User: The target is an SprT-like domain-containing protein from the Parcubacteria group.

Target sequence: MATHENRAQKYCDYALNVLGAKKLKFRPMRRKNNRVNTRHGYVIGRTNLKTGLITIDIFTPKKREPKKISSILRTLAHEVAHYQKKPFRQRHRGRWITRQHYPEFYRQVTKNIEILREDRVLEKFFK

Starting binder sequence: MSNLEYKTNLDLENIDAYEPIAILDDIELNLYHTIVRHKETGEVGLQIEGDEGVTDEEYEDGFEDLIEWLREDPELGFTEEDLEKLKEIFAALQ

Structure prediction before any mutation:
């Protein structure tokens, strides 16, 4: 697992540079041991907005097997988009909310993924 | 776009009144958590964005993951008092 962690670290660091997000940092997520997760959704990303640290679970929830590098990179593209397309205030059912996920945000995620997919080093992960 | 439903205790009259601190995303479920802190009072706030199909169990599991993260990451600066407040907020949103 150190090999997978090292590969995830290397490629995510490289991807941050490709996306022009040099102020952001990546770290593999640590989970408290063998907890079974029965949810759907194996793609977990965490963003510490105070430090610019993005943390991504690089193992599958139930079996804790190495995730594909492409899956990790797609999550990274999503988390980077939070810094590229800031939240905005919106009225919703009589209340103000902080809307994080809106059309321009999703377009930015797609753009980030396309940039990573077209990168000479990373393209092999996006067959 | 989205059939995202919003569960929140926030009513942010001014975008500058609050600071987003942490985001936890479950991208395949389209279940997202945003934690904020009021800039002047320090009071914590919670907003959850969930796809129409997210179940009550999935909301609960996601919130438990959030609390675990906030407790284990000291750089976020959440005290146990803050976490208990977030639990009260979450229960009220159910």
């Amino acid at each position: 697992m150190a090999t997978h962690e090292n590969r995830a670290q290397k490629y995510c660091d490289y991807a941050l540079n490709v996306l022009g997000a040099k102020k952001l940092k990546f770290r593999p997520m640590r989970r408290k041991n063998n907890r079974v997760n029965t949810r759907h959704g194996y793609v977990i990303g965490r963003t510490n907005l105070k430090t610019g640290l993005i943390t991504i679970d690089i193992f599958t929830p139930k079996k804790r097997e190495p995730k594909k590098i492409s899956s990790i990179l797609r999550t990274l593209a999503h988390e980077v988009a939070h810094y590229q397309k800031k939240p905005f205030r919106q009225r919703h059912r009589g209340r103000w909310i902080t809307r994080q996920h809106y059309p321009e945000f999703y377009r930015q995620v797609t753009k980030n993924i396309e940039i990573l997919r077209e990168d000479r080093v990373l393209e092999k992960f996006f067959k | 776009m989205s059939n995202l439903e919003y569960k929140t205790n926030l009513d942010l009259e001014n975008i500058d009144a609050y600071e987003p601190i942490a985001i936890l995303d479950d991208i395949e479920l389209n279940l997202y958590h945003t934690i904020v802190r009021h800039k002047e009072t320090g009071e914590v706030g919670l907003q959850i964005e969930g796809d129409e199909g997210v179940t009550d169990e999935e909301y609960e599991d996601g919130f438990e993951d959030l609390i675990e993260w906030l407790r284990e990451d000291p750089e976020l600066g959440f005290t146990e008092e803050d976490l208990e407040k977030l639990k009260e907020i979450f229960a009220a949103l159910q």

Expert: Every structure and effect on binding described here comes from computation, not experiment.

User: What happens with glutamate in place of the binder's Leu31?

Expert: This mutant is expected to be a much weaker binder. Neither residue, on the third strand, makes steady contact with the target, yet the binder shifts and loses hydrogen bonds to target Arg95 and Trp96. A charge at this hydrophobic position may disturb the binder's own packing.

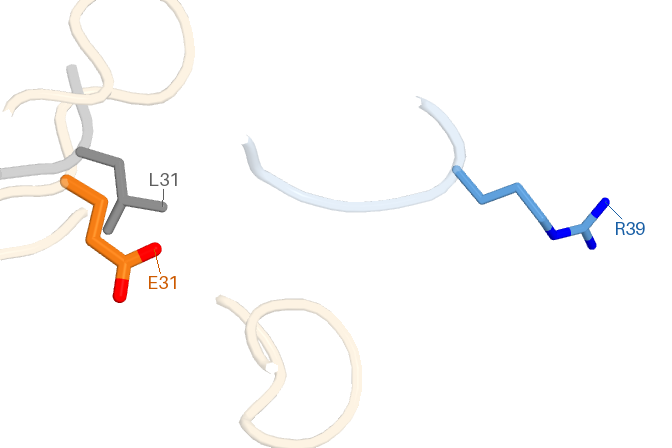
Glutamate (orange) in place of binder Leu31 (gray), with target Arg39 (blue). The close-ups each come from a single predicted structure, whose polar contacts are dashed; the text counts only contacts that most of the models share.

User: And aspartate in place of Glu58?

Expert: The swap is predicted to be strongly deleterious. Glu58, in the binder's first helix, only grazes target His40, and the mutant cannot be placed reliably. So slight a contact does not explain the cost of shortening the side chain.

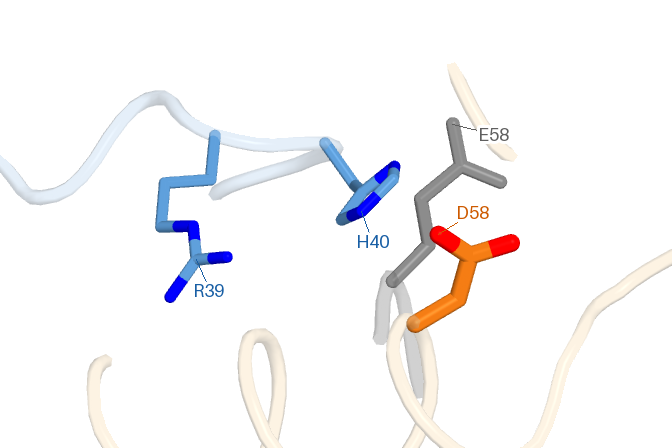
Aspartate in place of binder Glu58, with target Arg39 and His40.

User: What about methionine in place of Ile27?

Expert: It is computed to be unfavorable. This binder loop residue pairs its backbone with target Val43 and rests against Val43, Thr75 and His78. Methionine keeps all but the Val43 packing, while distant hydrogen bonds to target Arg95 and Trp96 disappear. Branched isoleucine may fit this spot better.

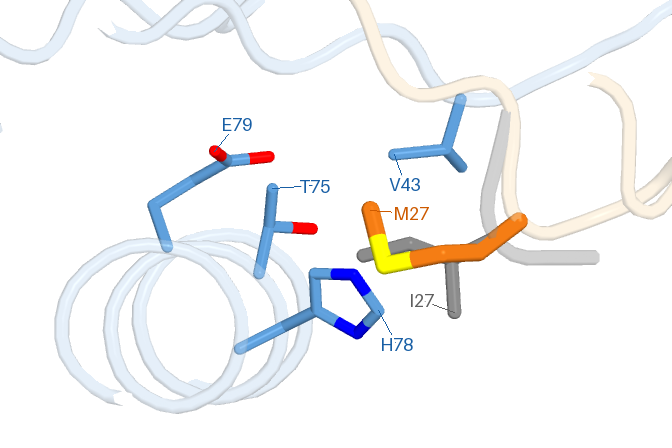
Methionine in place of binder Ile27, with target Val43, Thr75, His78 and Glu79.

User: How does lysine in place of Glu75 fare?

Expert: A much weaker binder is expected. The glutamate, in a binder loop, lies against target Thr51, whereas the mutant has no dependable pose. A negative charge may suit this target, which is rich in arginine and lysine.

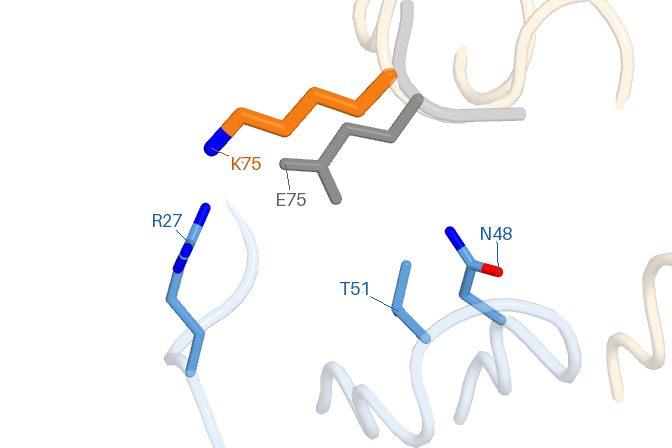
Lysine in place of binder Glu75, overlaid on the earlier pose, with target Arg27, Asn48 and Thr51.

User: What does glutamate in place of Asp25 do?

Expert: It is computed to be highly unfavorable. Asp25, on the binder's second strand, pairs with the backbone of target Gly45 and hydrogen-bonds to His78 and His82, despite the like charge of nearby Glu79. Glutamate keeps those bonds and adds target Ile44 and His101, but the binder loses a hydrogen bond to target Trp96 and packing against Arg39. The extra length may be accommodated at the expense of other contacts.

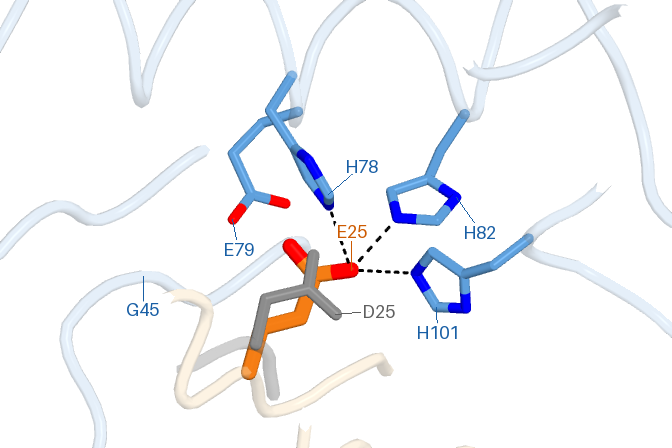
Glutamate in place of binder Asp25, with target Gly45, His78, Glu79, His82 and His101.

User: And arginine in place of Leu24?

Expert: This mutant is expected to be a stronger binder, and it becomes the working design. Leucine, on the second strand, packs against target Arg46, while arginine only brushes Ile44, Gly45 and Arg46. Elsewhere, binder Tyr6 and Leu10 gain hydrogen bonds to target Arg99 and Arg89, respectively, and binder Glu13 settles against target Trp96, although binder Asp25 loses its bond to target His78. The benefit seems to be indirect.

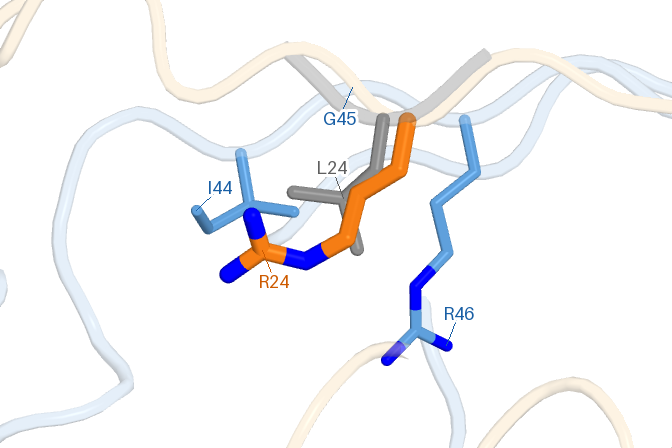
Arginine in place of binder Leu24, with target Ile44, Gly45 and Arg46.

User: With Arg24 kept, what about tyrosine in place of Glu13?

Expert: It is predicted to be neutral, so the working design keeps Glu13. Both residues pack against target Trp96 from a binder loop. Tyrosine adds a backbone hydrogen bond to target Arg89, and binder Asp25 regains its bond to target His78, but binder Leu10 and Leu12 lose theirs to Arg89. These changes may cancel.

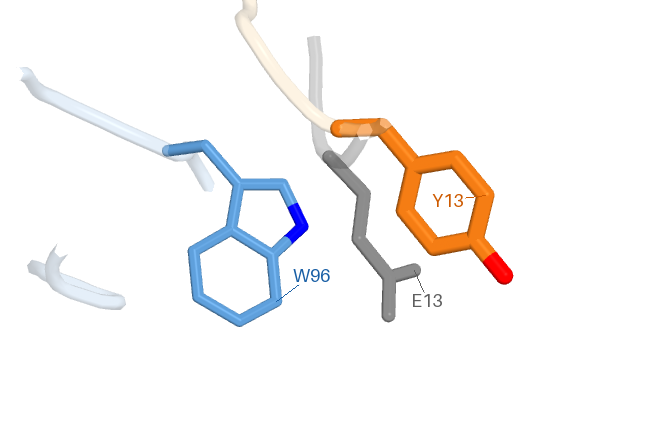
Tyrosine in place of binder Glu13, with target Trp96.

User: And methionine in place of Glu13?

Expert: That swap is predicted to be deleterious. Like tyrosine, methionine keeps the packing against target Trp96 and adds a backbone bond to Arg89, so local contacts do not separate them. The loss of the hydrogen bond from binder Tyr6 to target Arg99 may be the difference.

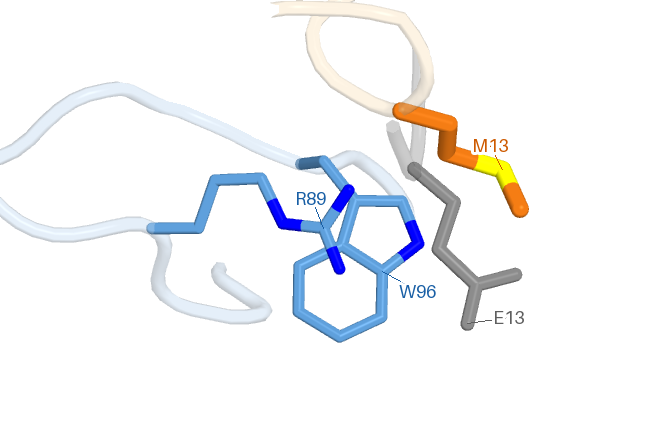
Methionine in place of binder Glu13, with target Arg89 and Trp96.

User: What comes of tryptophan in place of Glu58?

Expert: The mutant is expected to be a far weaker binder, and its placement is uncertain. In the working design this helix position has no steady target contact. Since aspartate also fares badly, glutamate may be supporting the binder's helix, but the contacts offer no explanation.

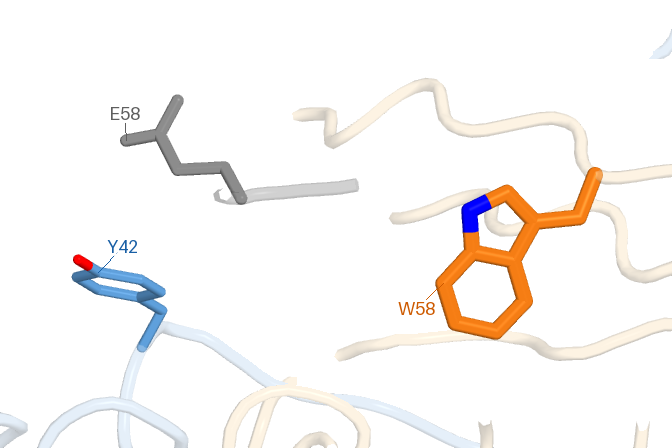
Tryptophan in place of binder Glu58, overlaid on the earlier pose, with target Tyr42.

User: How about glycine in place of Glu28?

Expert: It is computed to be very unfavorable. Glu28 lightly touches target Val43 from the loop after the binder's second strand, and with glycine no reliable complex emerges. Glycine could loosen that loop, though the faint contact alone does not explain the result.

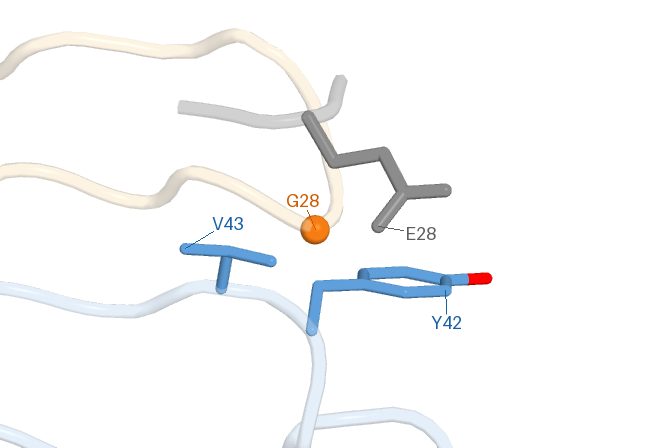
Glycine in place of binder Glu28, overlaid on the earlier pose, with target Tyr42 and Val43.

User: What about isoleucine in place of Glu75?

Expert: This is predicted to be strongly deleterious. Glu75 now skims target Asn48, Lys50 and Thr51; isoleucine makes no lasting contact, and the binder adopts a different pose. Both lysine and isoleucine remove the negative charge, which may help orient the binder.

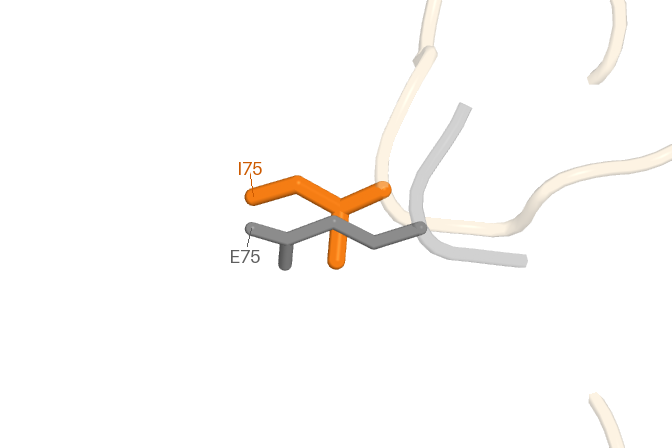
Isoleucine in place of binder Glu75, with the working design laid onto the mutant's pose.

User: And glycine in place of Asp25?

Expert: A much weaker binder is expected. Backbone pairing with target Gly45 survives and extends to Ile44, but the hydrogen bonds to His82 and His101 vanish, along with packing against His78, Glu79 and His82. Contacts also rearrange around target Arg89. Together with the glutamate mutant, this suggests that the histidine cluster suits a polar side chain of aspartate's length.

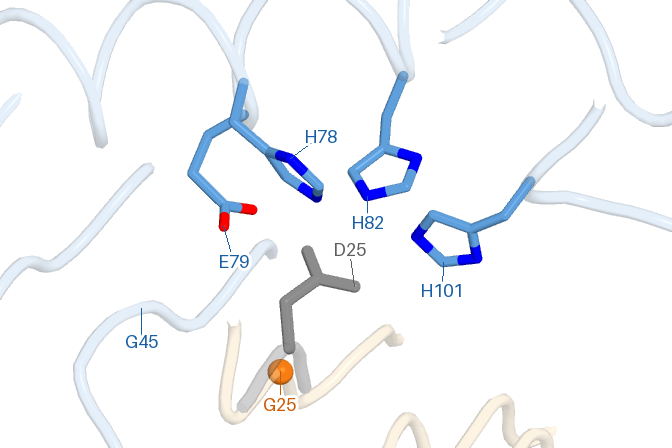
Glycine in place of binder Asp25, with target Gly45, His78, Glu79, His82 and His101.

User: What does serine in place of Arg24 do?

Expert: The swap is computed to be highly unfavorable. Arginine's light contacts with target Ile44, Gly45 and Arg46 give way to a complex that cannot be modelled with confidence. Leucine and arginine both support a pose, so this strand position may need a larger side chain.

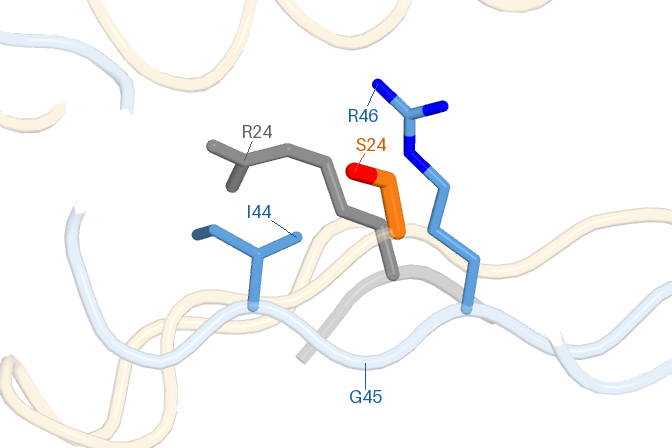
Serine in place of binder Arg24, overlaid on the earlier pose, with target Ile44, Gly45 and Arg46.

User: How does phenylalanine in place of Glu28 fare?

Expert: It is predicted to be severely deleterious, with no trustworthy pose. Glutamate only grazes target Val43, yet neither glycine nor a large ring substitutes for it. Its charge or its influence on the binder's loop may be what matters.

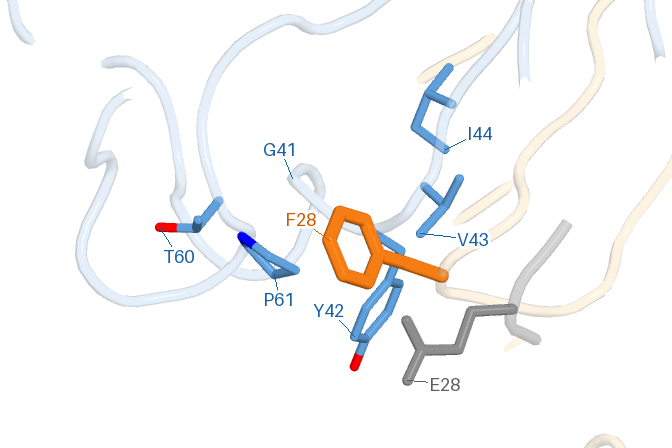
Phenylalanine in place of binder Glu28, overlaid on the earlier pose, with target Gly41, Tyr42, Val43 and Ile44.

User: And asparagine in place of Asp73?

Expert: This mutant is expected to be a much weaker binder. Asp73, in a binder loop, makes only glancing contact with target Asn48, and the mutant's position is unresolved. Asparagine is similar in size but uncharged, which suggests an electrostatic role for the aspartate.

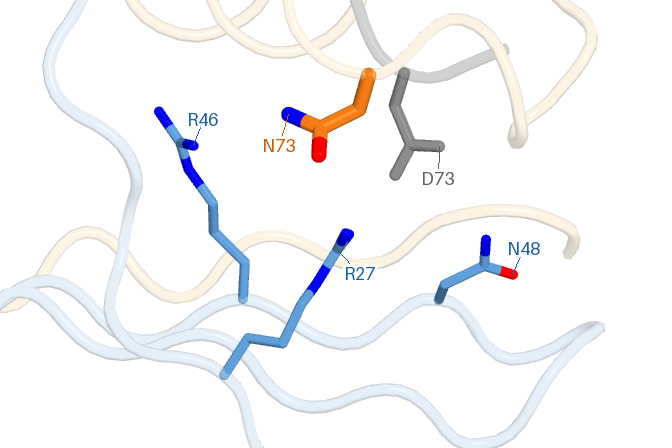
Asparagine in place of binder Asp73, overlaid on the earlier pose, with target Arg27, Arg46 and Asn48.

User: What happens with histidine in place of Glu49?

Expert: It is computed to be very unfavorable. Glu49, on the binder's fourth strand, hydrogen-bonds to target His101, while the mutant finds no convincing pose. Histidine probably lacks the reach and charge to serve as the same partner.

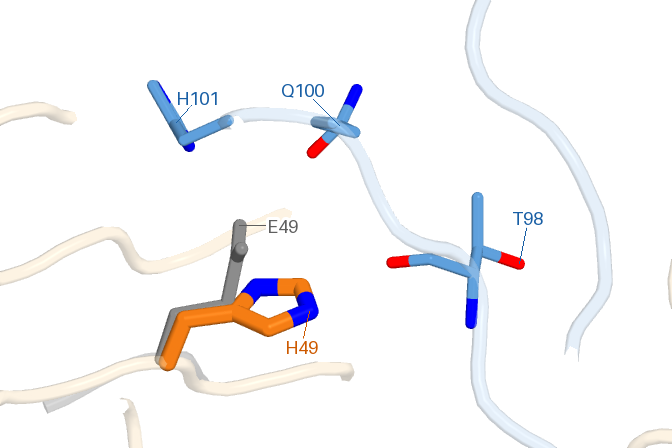
Histidine in place of binder Glu49, overlaid on the earlier pose, with target Thr98, Gln100 and His101.

User: What about phenylalanine in place of Tyr32?

Expert: The swap is predicted to be beneficial, and it joins Arg24 in the working design. Either ring, on the binder's third strand, lies against target His101. With the hydroxyl gone, binder Asp25 recovers its hydrogen bond to target His78. A less polar ring may let the aspartate settle better among the histidines.

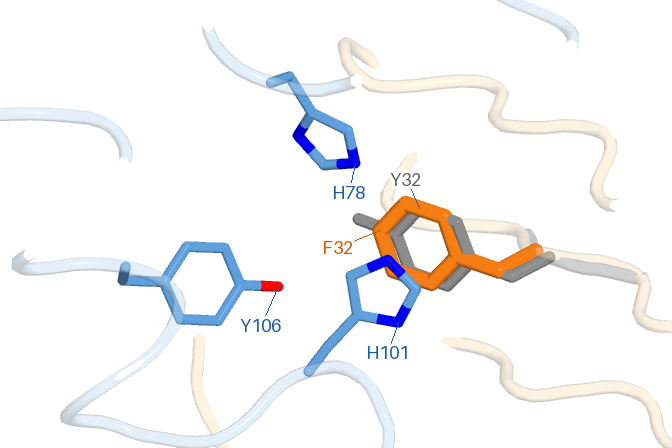
Phenylalanine in place of binder Tyr32, with target His78, His101 and Tyr106.

User: With Phe32 present, what does serine in place of Arg24 do?

Expert: Again, a far weaker binder is expected. Arginine brushes target Tyr42, Ile44, Gly45 and Arg46, whereas serine holds no steady contact. The binder shifts, and its Tyr6 and Leu10 lose their hydrogen bonds to target Arg99 and Arg89. Those bonds appear with Arg24, supporting the idea that it helps seat the binder.

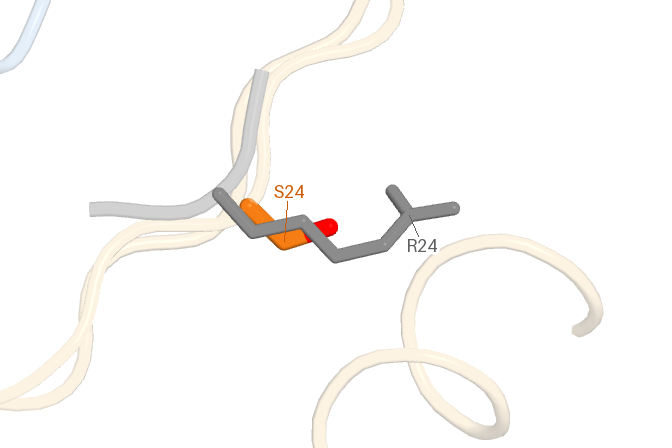
Serine in place of binder Arg24, with the working design laid onto the mutant's pose.

User: And threonine in place of Ile23?

Expert: It is predicted to be strongly deleterious. Ile23, on the binder's second strand, pairs with the backbone of target Thr47 and packs against Thr47, Leu49 and His82. Threonine keeps only the backbone bond. Hydrogen bonds to target Arg89, Arg95 and Arg99 are also lost, despite new ones to Thr98 and Gln100. Threonine is probably too small and polar for this patch.

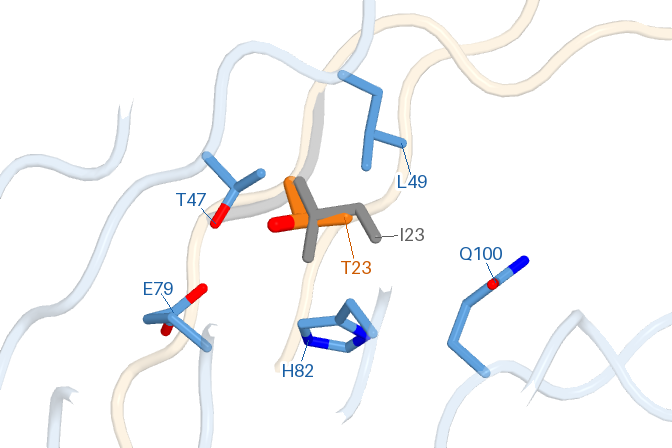
Threonine in place of binder Ile23, with target Thr47, Leu49, Glu79, His82 and Gln100.

User: Which design comes out best overall?

Expert: The one with arginine in place of Leu24 and phenylalanine in place of Tyr32. It is expected to be a much stronger binder than the starting design, and its interface is modelled with confidence.

Final binder sequence: MSNLEYKTNLDLENIDAYEPIAIRDDIELNLFHTIVRHKETGEVGLQIEGDEGVTDEEYEDGFEDLIEWLREDPELGFTEEDLEKLKEIFAALQ

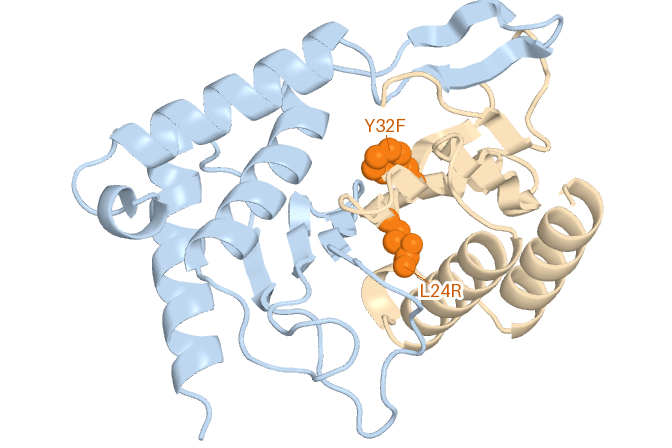
The whole final complex, with the target pale blue, the binder pale orange, and binder Arg24 and Phe32 as orange spheres.

User: What does this target want from a binder?

Expert: The predictions favor a strand and adjoining loop that pair with the target's backbone, joining binder Ile21, Ile23, Asp25 and Ile27 to target Leu49, Thr47, Gly45 and Val43, respectively. Side chains matter too: branched hydrophobic residues are preferred at binder positions 23 and 27, and aspartate at 25, facing target His78, His82 and His101. Beside His101, the favored binder residues are phenylalanine at 32 and glutamate at 49. At binder position 24, arginine is preferred to leucine despite its light contacts.

A second patch joins binder Tyr6, Thr8 and the following loop to target Arg89, Arg95, Trp96 and Arg99, and losing bonds there often accompanies weaker predicted binding. Binder position 13 accepts glutamate or tyrosine better than methionine.

The predictions argue against lengthening or removing the binder's Asp25 side chain, placing small polar residues at 23 or 24, or introducing glutamate at 31. They also favor keeping binder Glu28, Glu58, Asp73 and Glu75. These acidic residues hardly touch the target, yet every swap tried there is computed to be very unfavorable, mostly without a reliable pose to show why.